# Mutations in a nanobody against a Kosakonia DUF7480 domain-containing protein

The target is a DUF7480 domain-containing protein from Kosakonia.

Target sequence: MMKNAFALLLPLLLAGCPMGDRINMRIAQSTVVNNQLCVSVDKPDAREKILAVSVWDYSTTHYVYEKSYATAPQLLEPGKCISGLEAFAFKEGNKYNVSVRTGLRSYEARFAVSKQGNRLVVSALKN

Starting nanobody, numbered sequentially rather than by an antibody scheme: DVQLVESGGGLVQPGGSLRLSCAASESISNIPELAWYRQGPGEQRELVAVILFLGTTDYADSVKGRFTISRDNAKNMVYLLMSNLRPEDTAVYYCNRLAGRPWGQGTQVTVSS

All structures and effects on binding described here are computed predictions, not measurements.

## L52I/Y59H

In the binder's CDR2, L52 rests against target E66, K67 and S68, while Y59 only grazes target T71. The mutant's predicted affinity sinks far below that of the starting design, which remains the template for further mutation.

I52 keeps target E66 and S68 but loses K67. Branching close to the backbone may fit this strand poorly, although the effect cannot be separated from that of Y59H.

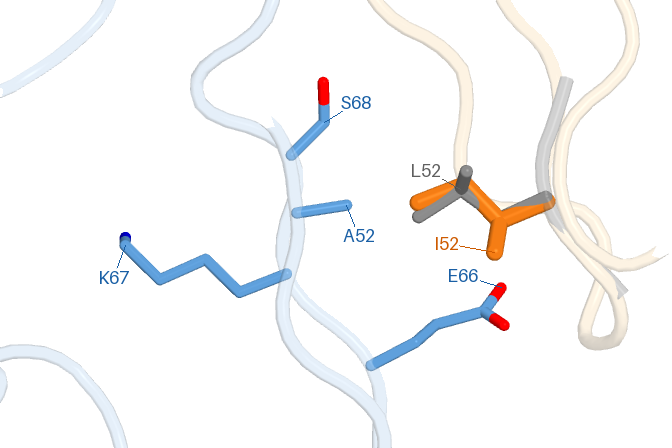
L52I beside target A52, E66, K67 and S68, with the old side chain in gray, the new one in orange and target residues in blue. Each close-up shows one of several predicted models, with close polar atoms joined by dashes; some don't hold up in repeat predictions, and the text doesn't count them.

## E33Y/R101E

Binder E33, in CDR1, lies against target R101, while the binder's own R101, in CDR3, has no persistent target contact. With E33Y/R101E swapped in, the nanobody ends up a stronger predicted binder and becomes the template.

Y33 still meets target R101, adds A52 and S54, and hydrogen-bonds to S54. Binder R97 gains a salt bridge to target D21. The ring plausibly covers the target's strands more fully, but neither mutation is tested alone, and binder E101 could contribute through charge despite making no lasting contact.

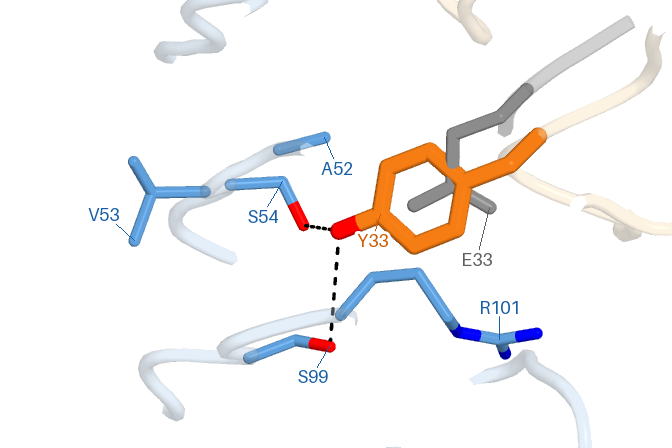
E33Y with target A52, V53, S54, S99 and R101.

## D58L

Binder D58, in CDR2, hydrogen-bonds to target S68 and T71, including the T71 backbone. The predicted effect of D58L is a large reduction in binding.

The pose shifts, and L58 touches target L51, S68 and A70 without hydrogen bonding. Binder L47 and V50 both lose target A70. The new nonpolar contacts apparently cannot replace a carboxylate that accepts bonds from hydroxyl and backbone groups.

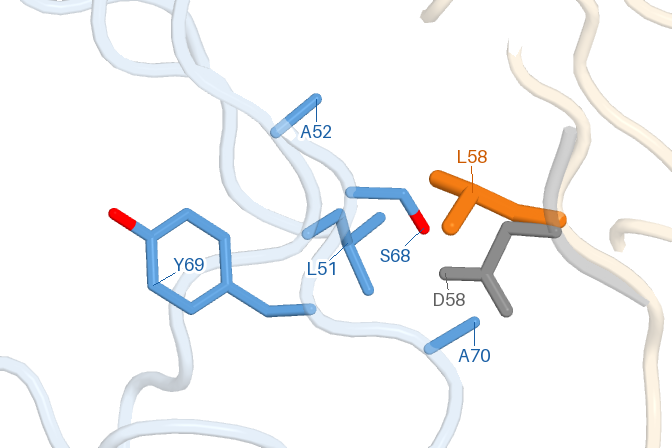
D58L with target L51, S68, Y69 and A70, the old binder superimposed on the new pose.

## Y33R/V50I

Binder Y33 contacts target A52, S54 and R101, and binder V50 contacts target A70. Versus the template, the Y33R/V50I mutant is predicted to be much the weaker binder.

R33 keeps the hydrogen bond to target S54 but loses A52, while I50 still reaches A70. Placing a positive charge beside target R101 is a likely cost, though the added bulk at position 50 may also matter.

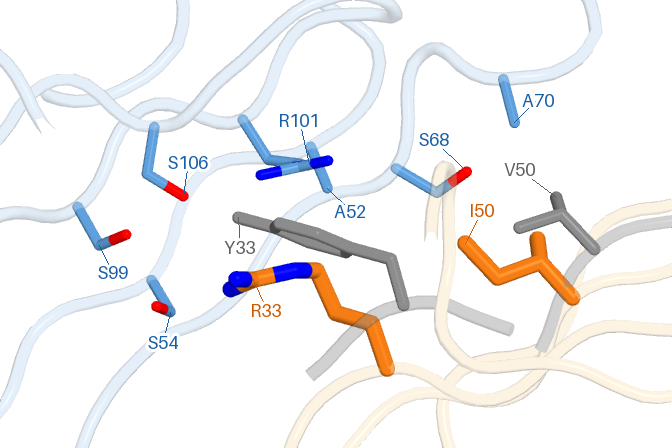
Y33R/V50I with target A52, S54, S68, A70, S99 and R101.

## T56Y

Binder T56, in CDR2, hydrogen-bonds to target E66 through both its backbone and its side chain. The T56Y mutant's computed affinity falls far below the template's.

Y56 touches target E66 without either bond, and binder D58 loses its hold on target S68. Tyrosine probably carries its hydroxyl too far from the backbone to stand in for threonine.

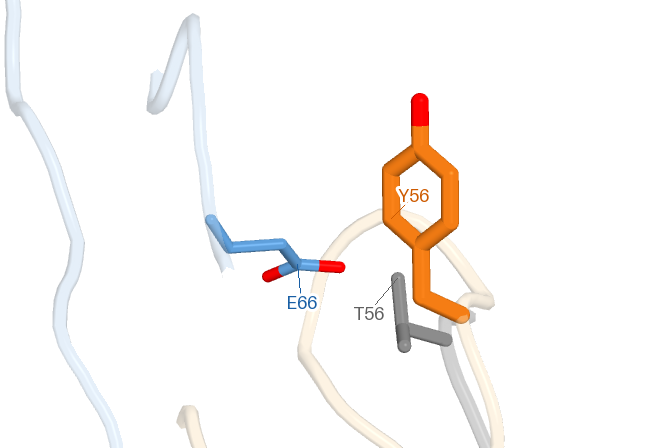
T56Y beside target E66.

## Y33E/L54M

Binder Y33 sits against target A52, S54 and R101. Binder L54, in CDR2, lies along target Y63, V64, Y65 and E66, with a backbone hydrogen bond to E66. With Y33E/L54M in place, the nanobody is predicted to bind about as well as the template, which is retained.

The pose shifts, and E33 trades the bond to target S54 for a salt bridge with target R101. M54 reproduces the leucine's contacts. Both residues may be adequate substitutes, or a gain at one position may offset a loss at the other.

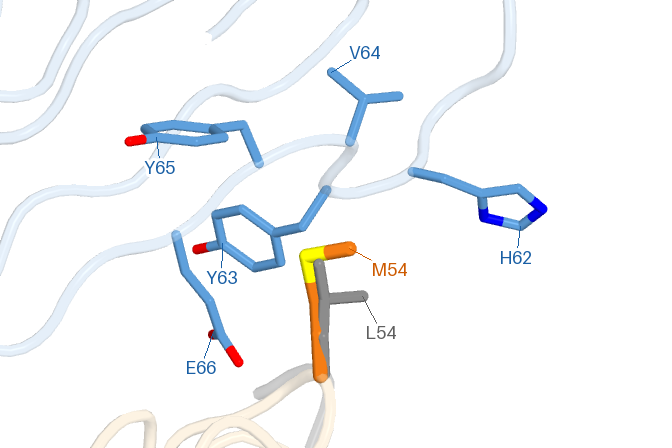
L54M along target H62 to E66.

## D58A

Binder D58 supplies the hydrogen bonds to target S68 and T71. In the model, what D58A does is reduce binding.

A58 scarcely reaches either residue. Since alanine and leucine both fall short here, the aspartate's polar bonds are the likely requirement. Leucine's larger penalty may come from bulk that also displaces the binder.

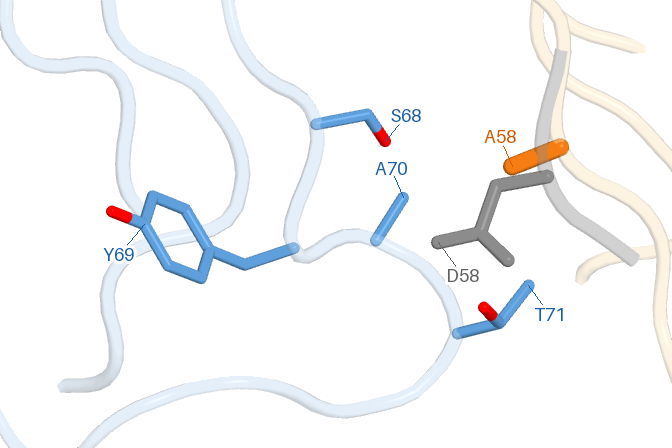
D58A with target S68, Y69, A70 and T71.

## L54T

Binder L54 spans the target strand from Y63 to E66. Relative to the template, the L54T mutant is expected to be a far weaker binder.

T54 adds a side-chain hydrogen bond to target E66 but gives up Y63, V64 and Y65, and binder G55 loses its backbone bond to E66. The added polar bond seems a poor exchange for nonpolar coverage of the strand.

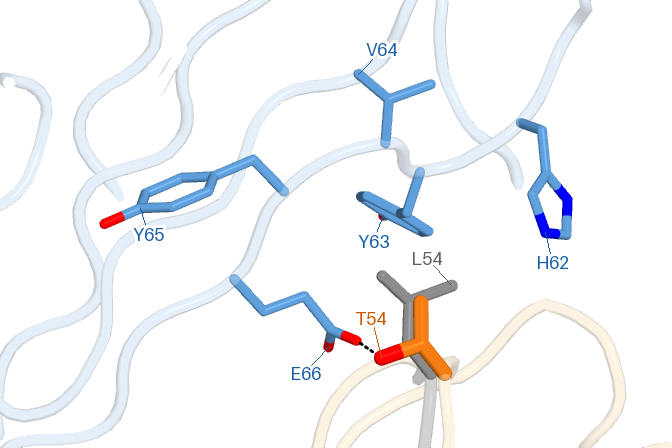
L54T along target H62 to E66.

## T56R

Binder T56 holds target E66 with its hydroxyl and its backbone. The T56R mutant's modelled affinity drops below that of the template.

R56 retains only the backbone bond and forms no salt bridge, despite the opposite charge of target E66. A short, well-placed hydrogen-bond donor appears to matter more than charge. The surviving backbone bond may explain why arginine costs less than tyrosine.

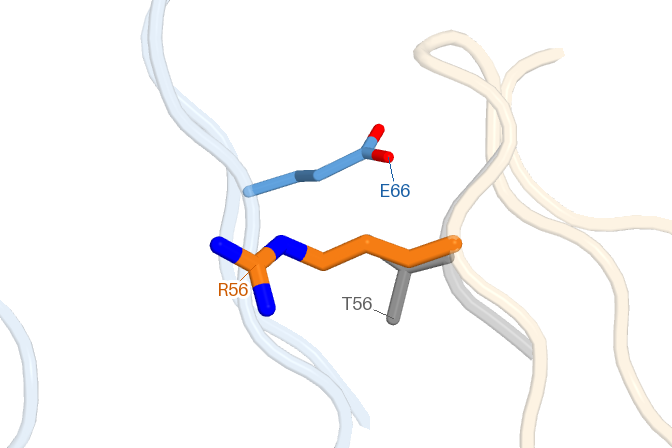
T56R beside target E66.

## G100A

Binder G100, in CDR3, makes only glancing contact with target G103. Swapping in G100A yields a stronger predicted binder, and the template now carries E33Y/G100A/R101E.

The new methyl group meets target I23, and the backbone of binder L98 regains a hydrogen bond to target R101, although binder R97 loses its salt bridge to target D21. The small hydrophobic contact probably helps, and alanine may also make the loop less flexible.

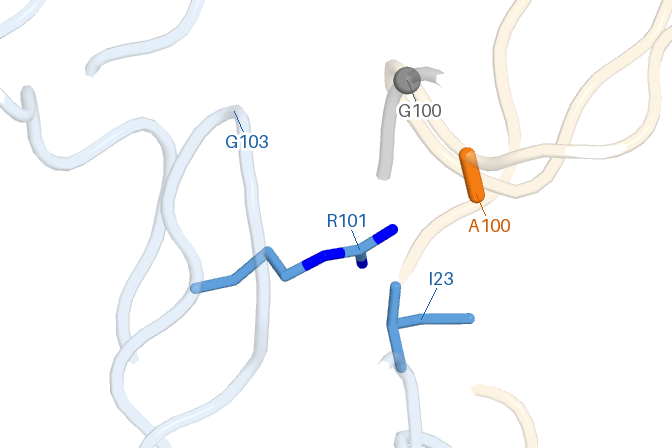
G100A with target I23, R101 and G103.

## L52K

Binder L52 lies across target E66, K67 and S68. The computed effect of L52K is to weaken binding sharply.

The mutant cannot be placed reliably on the target, so no contacts explain the result. One possibility is that a positive charge is poorly tolerated in a close-fitting site next to target K67.

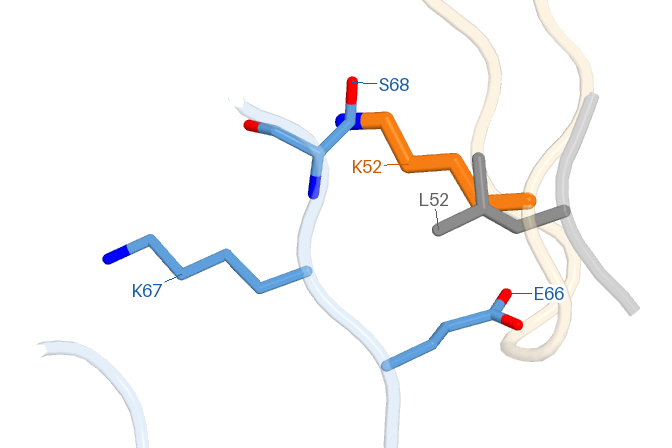
L52K superimposed on the template's pose, with target E66, K67 and S68.

## L54P

Binder L54 covers target Y63 to E66 and bonds to E66 through its backbone. Compared with the template, the L54P mutant is predicted to bind far more weakly.

Its binding pose is uncertain, so any explanation rests on general chemistry. Proline lacks an amide hydrogen and restricts the backbone, which would likely remove the bond to target E66 and distort the CDR2 turn.

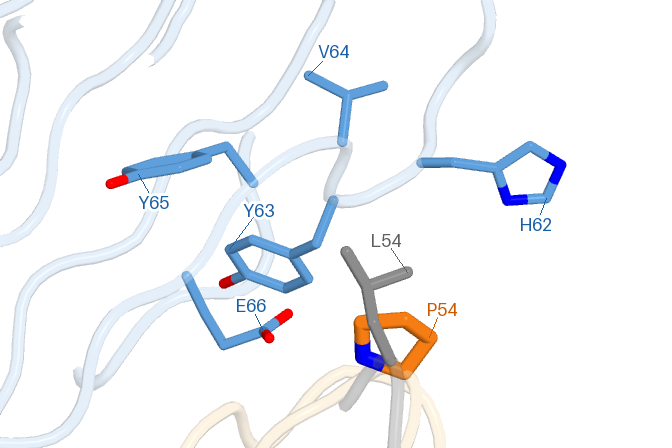
L54P with target H62 to E66.

## L52G

The side chain of binder L52 contacts target E66, K67 and S68. The L52G mutant's predicted affinity falls below the template's.

G52 hardly reaches target E66, and binder Y33 exchanges its contact with target S54 for bonds to the backbone of target V53 and K67. Removing the leucine probably leaves a gap that this rearrangement does not make good. The penalty is smaller than with lysine, suggesting that an unsuitable side chain costs more here than an absent one.

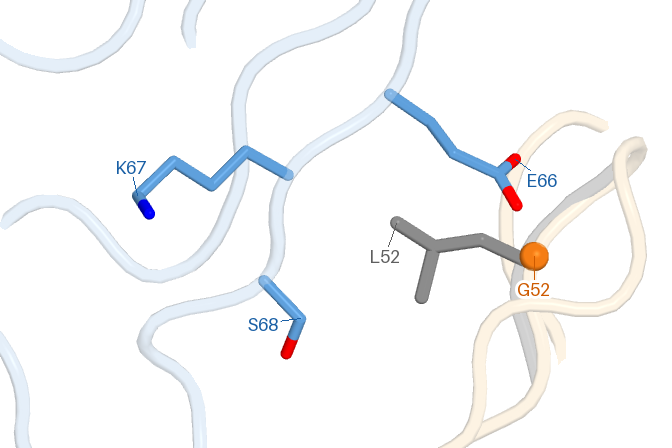
L52G with target E66, K67 and S68.

## I31L

Binder I31, in CDR1, lightly brushes target M19 and G20. With I31L swapped in, predicted binding ends up about level with the template, and the mutation is not carried forward.

L31 settles against target M19, while binder P32 and Y33 lose target D21 and binder L54 loses target Y63. The gains and losses may roughly cancel.

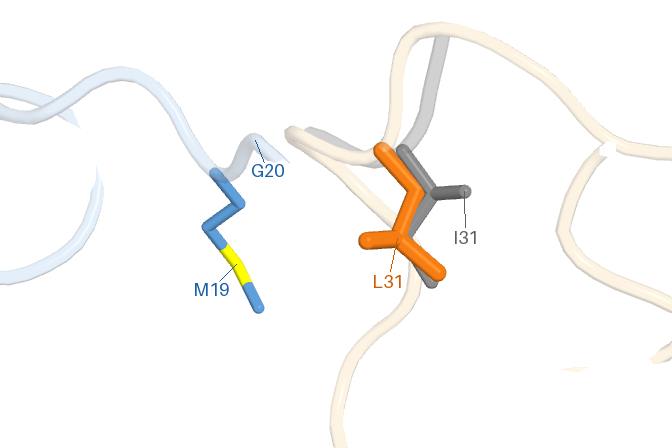
I31L beside target M19 and G20.

## L54F

Binder L54 runs along target Y63 to E66, in the turn whose backbone bonds to E66. What L54F is predicted to do is greatly reduce binding.

F54 touches the same target residues, but binder G55 and T56 lose their backbone bonds to E66. The rigid ring may push the turn out of position. Taken with the other substitutions here, this suggests a need for an aliphatic chain long enough to cover the strand without disturbing the turn.

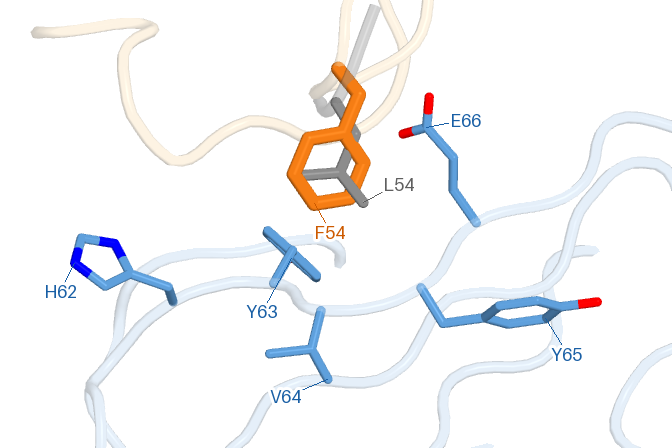
L54F along target H62 to E66.

## Y59L/L98M

Binder Y59 is in marginal contact with target T71. Binder L98, in CDR3, leans on target L51 and R101 and bonds to that arginine through its backbone. Versus the template, the Y59L/L98M mutant is expected to be much the weaker binder.

M98 keeps target L51 and the backbone bond but exchanges packing with R101 for A52, and binder A100 loses target I23. L59 remains peripheral. Disturbed CDR3 packing could be responsible, but so could the loss of Y59, which may support CDR2 from within the binder.

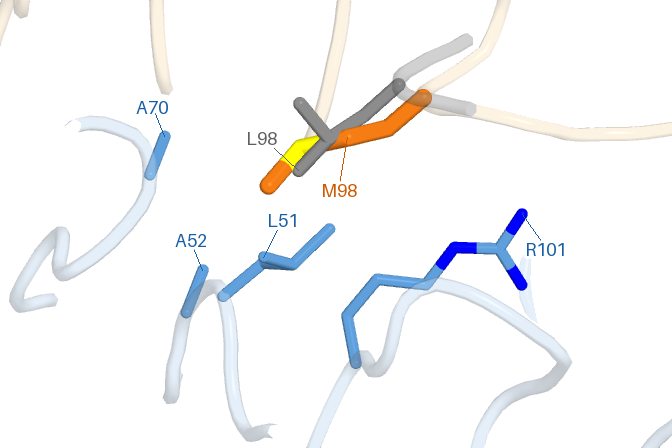
L98M with target L51, A52, A70 and R101.

## F53V

Binder F53, in CDR2, contacts target H62 and Y63 and makes a backbone hydrogen bond to E66. The F53V mutant's predicted affinity rises above the template's, and the mutation is kept.

The valine gives up target H62 but retains Y63 and the bond to E66. Binder Y33 gains contact with target V53 and hydrogen bonds to the side chain and backbone of target S99. The benefit may be indirect, with the smaller residue letting Y33 settle closer to the target's strands.

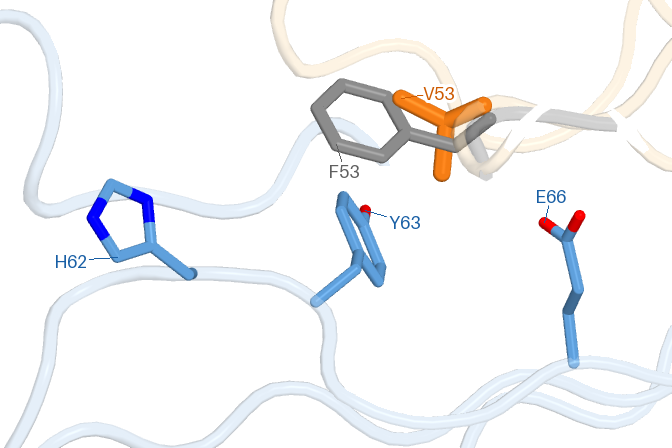
F53V with target H62, Y63 and E66.

## E33Y/F53V/G100A/R101E

The best design overall combines these mutations and is predicted to bind far more strongly than the starting nanobody.

Final sequence: DVQLVESGGGLVQPGGSLRLSCAASESISNIPYLAWYRQGPGEQRELVAVILVLGTTDYADSVKGRFTISRDNAKNMVYLLMSNLRPEDTAVYYCNRLAAEPWGQGTQVTVSS

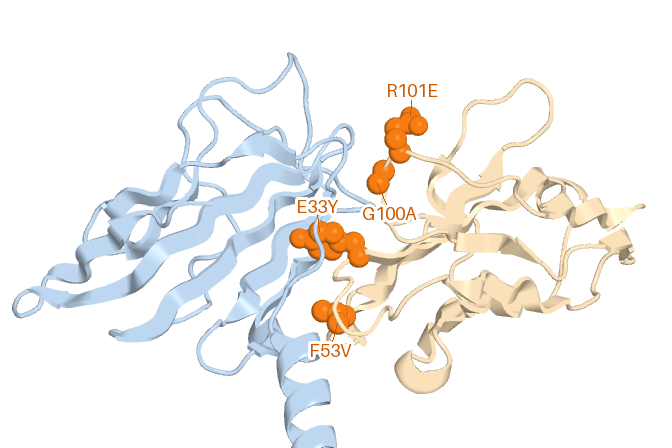
The final complex, with the target in pale blue, the binder in pale orange and side chains that differ from the start as orange spheres.

## What the target wants from a binder

The predictions favor an interface built on CDR2, where the backbone of binder residues 53 to 56 hydrogen-bonds to target E66. They prefer leucine at 52, valine over phenylalanine at 53, and leucine at 54, with methionine a possible alternative there. Short polar side chains complete the site, with binder T56 bonding to target E66 and binder D58 to target S68 and T71.

Outside CDR2, the favored design places binder Y33 against target S54, S99 and R101, binder L98 against target L51, and binder A100 against target I23. Glutamate may also serve at 33, and the tyrosine's contribution is not separated from that of R101E.

The predictions disfavor removing the polar bonds at binder positions 56 and 58, putting lysine or glycine at 52, and putting threonine, proline or phenylalanine at 54. Arginine at 33, isoleucine at 50 or 52, methionine at 98 and replacement of Y59 also warrant caution, although each appears only alongside another mutation.